Researcher: The target is a CRM domain-containing protein from a Gammaproteobacteria bacterium: MFKKNAQKKYLRKLGHKLKPVVFIGNSGLSESVLKELFSTINHHELIKIKIKASNRIIRDQIIDEICKKTATQLVTQIGGIALIYKKNPETPKIKLPK

The starting minibinder is: SERRRRRREEDELIELQIKFWNAFDKFRENPDSEELLRELQSELSKTRKRVGGSSANSAAVLKTMSGEQRTVERLFRRFRRR

The predicted pose of the binder on its target:
């Protein structure tokens, strides 16, 4: 997805100061959480999410499921905090470097 | 207005995506169910019909949904009965 390392680095820099805005607990990726993710991504393109899972394997599976279902790309992950990105071609807000 | 139309289209696409993923999860829990597979296929067909493919956002959504449906269709073929 990121064809150039510069784009990933740029998104990581933009996301550094972001606070998590969606929280996923042990209940996992419910319908209401997924709907919130779709809406939040459409508005911001780049968001942090926090996953509270009992172990690392389950956490990483939840993150993978999120990215698949929302058609987002994982920019970086530090523990239970994931930075995800999806361009909104109708109302783009982030201009990626070439 | 164009902004209001675009917001309504985004909201409708969210609801269609939710319905698709609910059907997807139900099928994955019962991958030998032809009925649940048909329901999943119906949700993708509805999504394709209502949003078309002209906007870049709807095209990306349809591509993801189509790819995941193909994956589970392969699973169904392994559980298929005569």
């Amino acid at each position: 997805m990121f064809k150039k390392n510069a784009q990933k680095k740029y998104l990581r820099k933009l996301g550094h100061k972001l606070k998590p805005v969606v929280f996923i607990g042990n209940s996992g990726l419910s319908e209401s959480v997924l709907k919130e993710l779709f809406s939040t991504i459409n508005h911001h393109e780049l968001i942090k999410i926090k996953i509270k899972a009992s172990n690392r394997i389950i956490r990483d599976q939840i993150i993978d499921e999120i990215c698949k279902k929302t058609a987002t790309q994982l920019v970086t992950q530090i523990g239970g905090i994931a930075l995800i990105y999806k361009k909104n071609p109708e109302t783009p807000k982030i201009k990626l470097p070439k | 207005s164009e902004r209001r139309r675009r917001r309504r289209e985004e909201d409708e696409l969210i609801e269609l995506q939710i319905k698709f993923w609910n059907a997807f999860d139900k099928f994955r829990e019962n991958p030998d169910s032809e009925e649940l597979l048909r329901e999943l296929q119906s949700e993708l067909s509805k999504t394709r019909k209502r949003v078309g493919g002209s906007s870049a956002n709807s095209a990306a959504v349809l591509k993801t949904m189509s790819g995941e449906q193909r994956t589970v269709e392969r699973l169904f073929r392994r559980f298929r009965r005569r």

Modeller: Every verdict on binding, like every structure, is computed rather than measured.

Researcher: Binder R6 rests on target E90 and T91, and binder E68 on target K68. What do R6G and E68D do?

Modeller: The mutant underperforms in silico. Glycine loses those loop contacts and the shorter aspartate only grazes K68, so lost reach may be the cost.

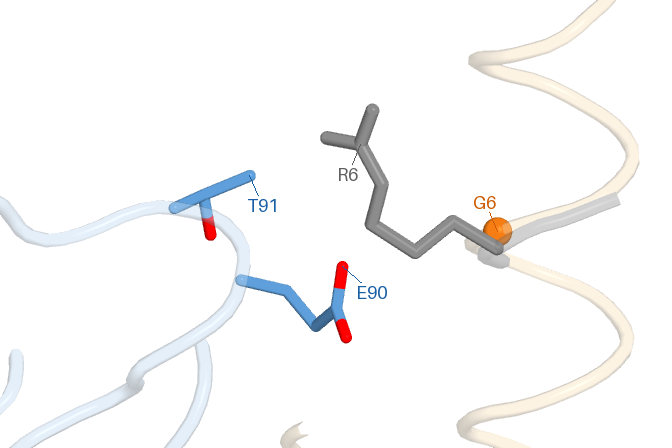
R6G beside target E90 and T91, with the old side chain gray, the new orange and target residues blue. Throughout, dashed lines are the polar contacts of just the one model drawn; the text counts only contacts that most of the models share.

Researcher: What about R6E with Q17Y? Binder Q17 lies against target F38.

Modeller: That pair is predicted to be severely damaging, with no reliable placement of the binder. Glutamate might repel target E90, or tyrosine might crowd F38.

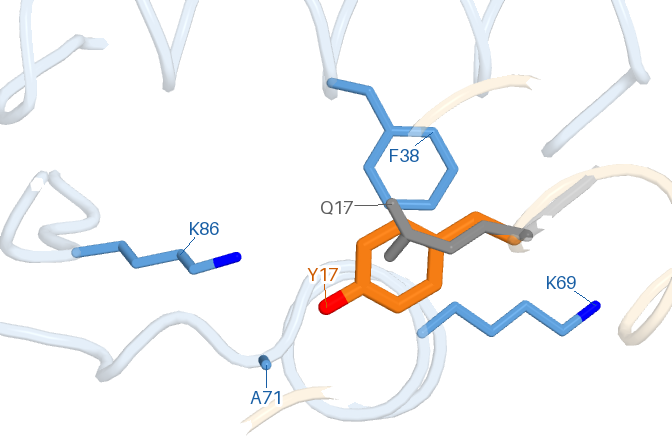
Q17Y overlaid on the parent's pose, near target F38, K69, A71 and K86.

Researcher: And Q17W with N57D? Binder N57 hydrogen-bonds to target K86 and touches P89.

Modeller: The calculation strongly disfavors it. No dependable pose emerges, so blaming tryptophan's bulk or aspartate's charge is conjecture.

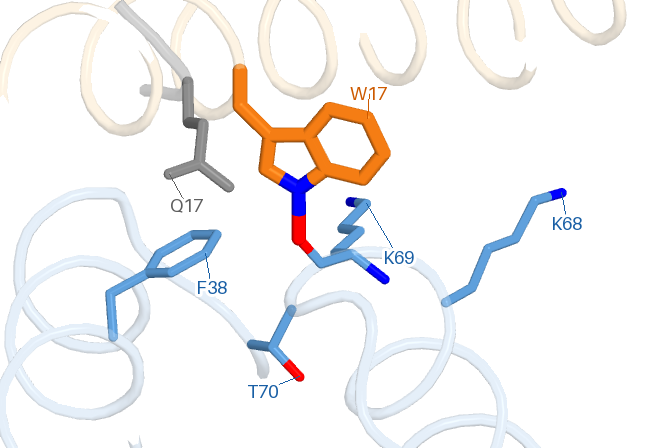
Q17W near target F38, K68, K69 and T70.

Researcher: Binder I18 sits among target E31, L34, K35 and F38, and binder N22 hydrogen-bonds to E31. How do I18V and N22S fare?

Modeller: They come out ahead in the prediction, and this mutant becomes the parent. Valine keeps the same neighbors, serine both bonds to and nestles against E31, and binder E10 gains a hydrogen bond to target N88. Smaller side chains may let the binder's first helix settle better.

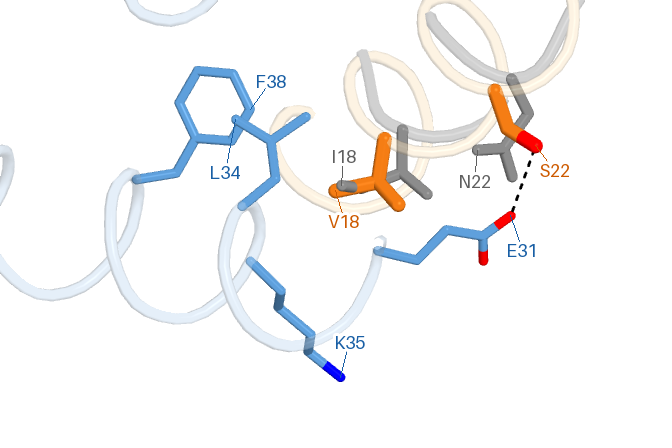
I18V and N22S with target E31, L34, K35 and F38.

Researcher: Binder Q17 and V18 both touch target F38. What happens with Q17M and V18I?

Modeller: The mutant falls far behind the parent in the prediction. Methionine still meets F38, but isoleucine does not, and binder E10 trades target N88 for N42. The pair may disturb how the helix sits.

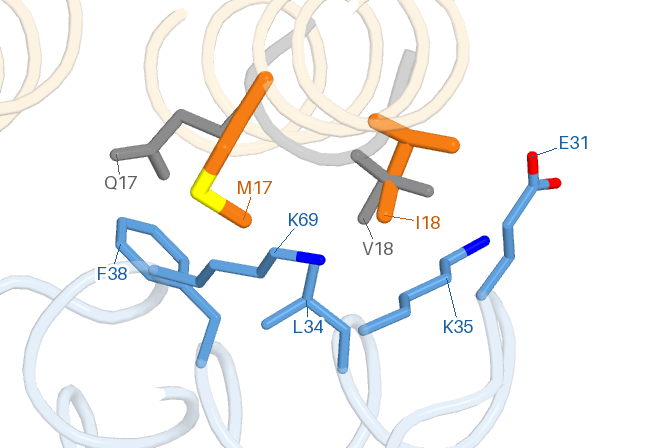
V18I and Q17M with target E31, L34, K35, F38 and K69.

Researcher: And I14F with V18L? Binder I14 contacts target K35, F38 and S39.

Modeller: It underperforms badly in silico and has no trustworthy pose. These positions lie a helical turn apart, and enlarging both may overfill the space around F38.

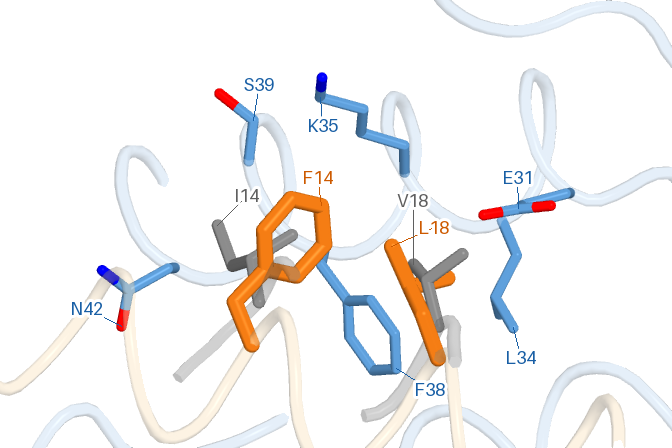
V18L and I14F with target E31, L34, K35, F38, S39 and N42.

Researcher: Binder F24 has no lasting target contact, while binder E68 now forms a salt bridge with target K68. What of F24K and E68Y?

Modeller: They are heavily disfavored by the calculation, and the pose is uncertain. Tyrosine cannot keep the salt bridge, and lysine might disrupt the binder's own hydrophobic packing.

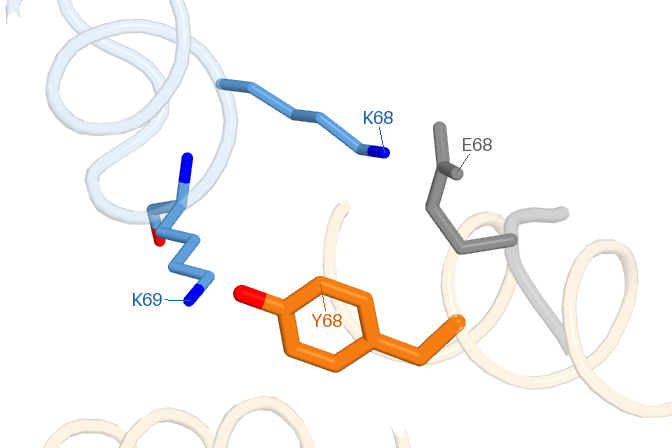
E68Y overlaid on the parent's pose, near target K68 and K69.

Researcher: How about V18I with S22R, where serine hydrogen-bonds to target E31?

Modeller: This is predicted to be tolerated, about level with the parent, which stays. Isoleucine keeps valine's contacts and arginine forms a salt bridge with E31, perhaps offsetting the lost bond to target N88 and bridge to target K68. This casts suspicion on methionine in the earlier Q17M, V18I pair.

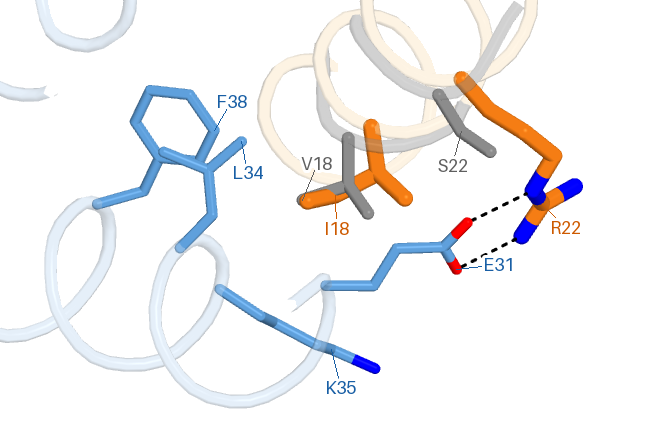
V18I and S22R with target E31, L34, K35 and F38.

Researcher: Binder W21 lies on target L34 and K69 and hydrogen-bonds to the K69 backbone. Binder N57 touches target P89. What do W21Y and N57M do?

Modeller: They are predicted to be highly damaging, leaving no credible pose. Tyrosine may be unable to reproduce the indole's broad surface and hydrogen bond geometry, though N57M could contribute.

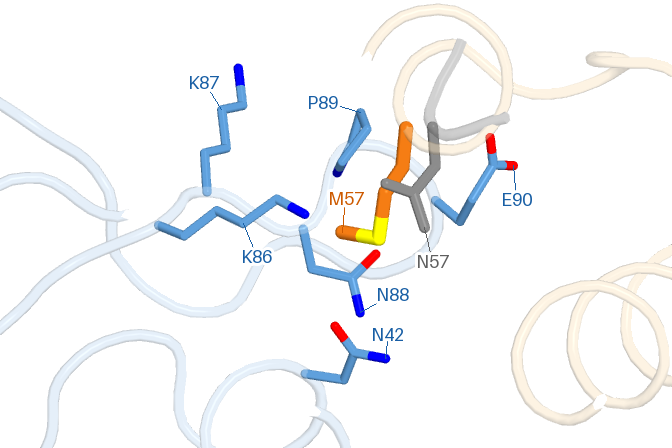
N57M overlaid on the parent's pose, near target N42 and K86 through E90.

Researcher: And I14Q with N57Y, at the positions touching target F38 and P89?

Modeller: The mutant comes out far behind in the prediction. Glutamine keeps F38 and bonds to target N42, while tyrosine meets target A71 and K86. The binder shifts, losing its E15 salt bridge to target K35 and its S22 bond to target E31. The new contacts apparently cannot compensate.

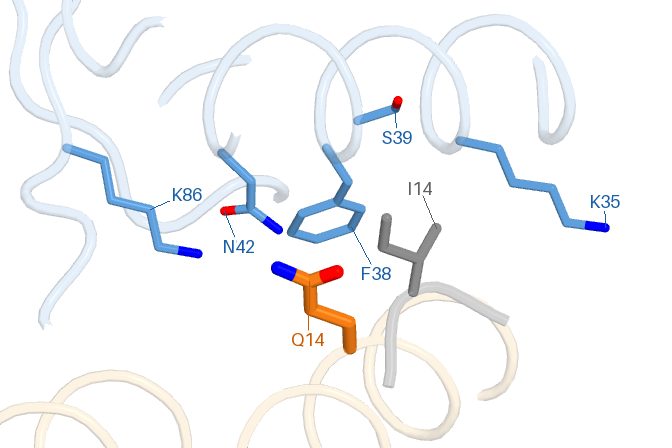
I14Q with target K35, F38, S39, N42 and K86.

Researcher: Neither E12 nor A59 of the binder consistently touches the target. What about E12R and A59R?

Modeller: The pair outperforms the parent in silico and is carried forward. Neither arginine makes a stable target contact, so the contacts do not explain the gain.

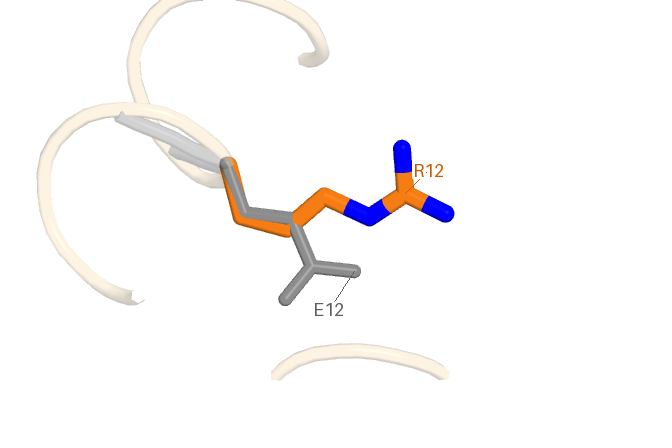
E12R, with no target residue close enough to draw.

Researcher: Binder E10 bonds to target N88, and binder A60 has no regular target partner. How do E10Q and A60P fare?

Modeller: The calculation sharply disfavors them against the new parent. Glutamine loses the bond, and proline touches target P89 while binder A56 lets go of it. Lacking a backbone amide hydrogen, proline may also distort the binder's third helix.

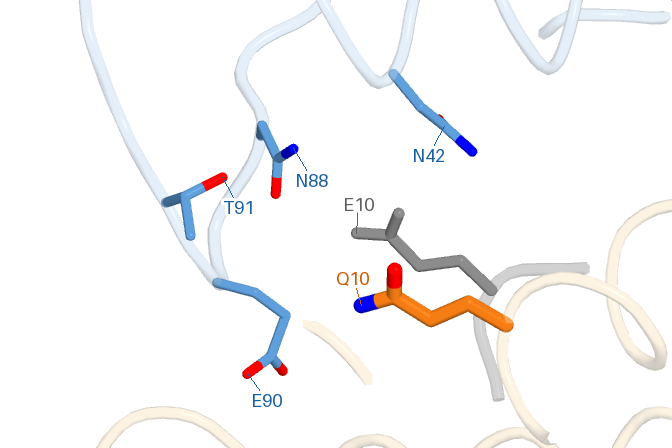
E10Q with target N42, N88, E90 and T91.

Researcher: What about Q17N, beside target F38, with T64V, at a position lacking persistent target contact?

Modeller: That mutant is predicted to be damaging. Asparagine keeps F38 and bonds to the target K69 backbone, and valine meets target K68 and A71. However, binder W21 loses its own bond to that backbone and binder V18 leaves F38, plausibly a poor exchange.

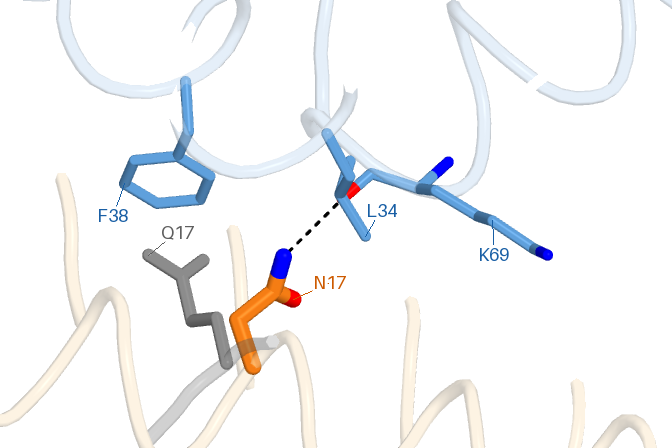
Q17N with target L34, F38 and K69.

Researcher: And T64V with K63E, another binder position without a settled target partner?

Modeller: It comes out behind in the prediction. Glutamate finds no partner either, and valine merely brushes target K68. Binder W21 loses K68 and binder A56 loses target P89, suggesting an indirect cost.

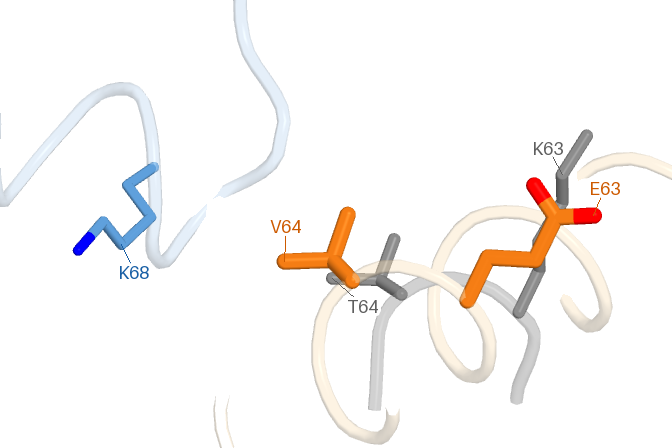
T64V and K63E with target K68.

Researcher: Binder R6 touches target T91, and binder W21 spans target L34, K68 and K69. What of R6T with W21I?

Modeller: The pair is strongly disfavored by the calculation, with no reliable pose. Isoleucine lacks the indole's surface and hydrogen bond donor, a likely cost, though R6T may share the blame.

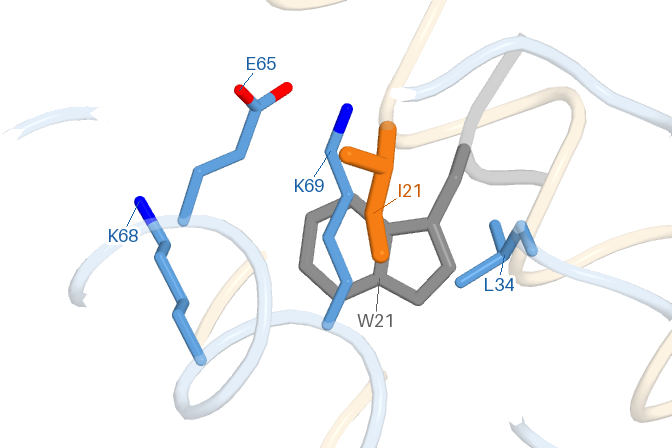
W21I overlaid on the parent's pose, near target L34, E65, K68 and K69.

Researcher: Binder N57 now lies against target P89 and E90, with a backbone hydrogen bond to E90. Binder V61 makes no sustained contact. What do N57L and V61T do?

Modeller: They underperform in silico, so the parent stays. Leucine retains P89 and the backbone bond but not the packing against E90, and threonine stays unengaged. Binder W21 swaps target K68 for F38. Leucine may suit this polar loop less well, though its effect is not isolated.

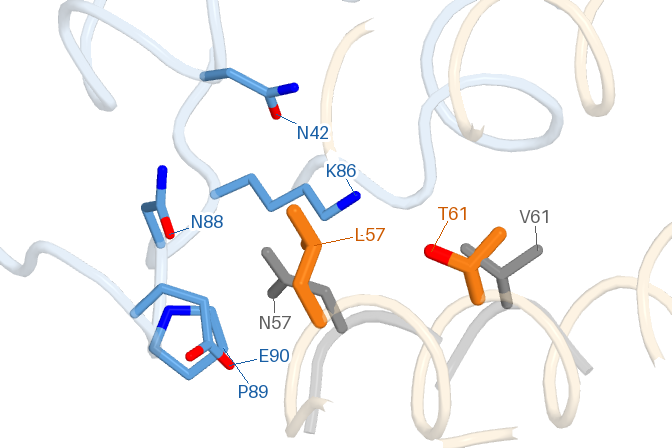
N57L and V61T with target N42, K86, N88, P89 and E90.

Researcher: Which design is best overall?

Modeller: The predictions favor the one carrying E12R, I18V, N22S and A59R: SERRRRRREEDRLIELQVKFWSAFDKFRENPDSEELLRELQSELSKTRKRVGGSSANSRAVLKTMSGEQRTVERLFRRFRRR

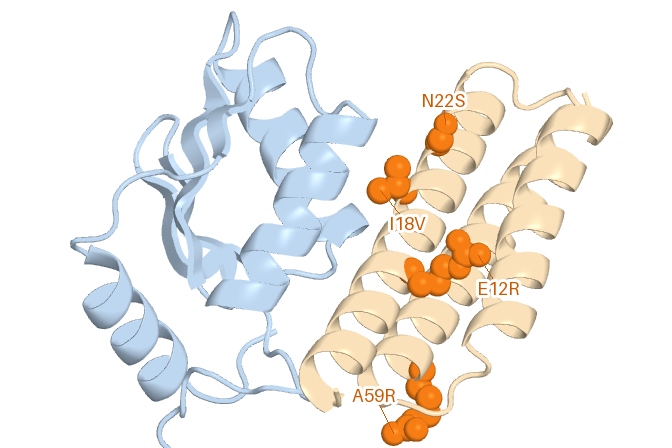
The final complex, with the target pale blue, the binder pale orange and side chains changed from the start as orange spheres.

Researcher: What does this target want from a binder?

Modeller: The predictions favor compact aliphatic residues at binder positions 14 and 18 around target F38, glutamine at 17, and tryptophan at 21 reaching target L34 and the K69 backbone. Around them, binder E10, S22 and N57 hydrogen-bond to target N88, E31 and E90, while binder E15, D25 and E68 pair with target K35, K69 and K68. Arginines at binder 12 and 59 are favored together, for unclear reasons. The predictions discourage aromatics at binder 14 and 17, proline at 60, and replacing R6, W21, N57 or E68. Since every change comes paired, each single-position preference remains an inference.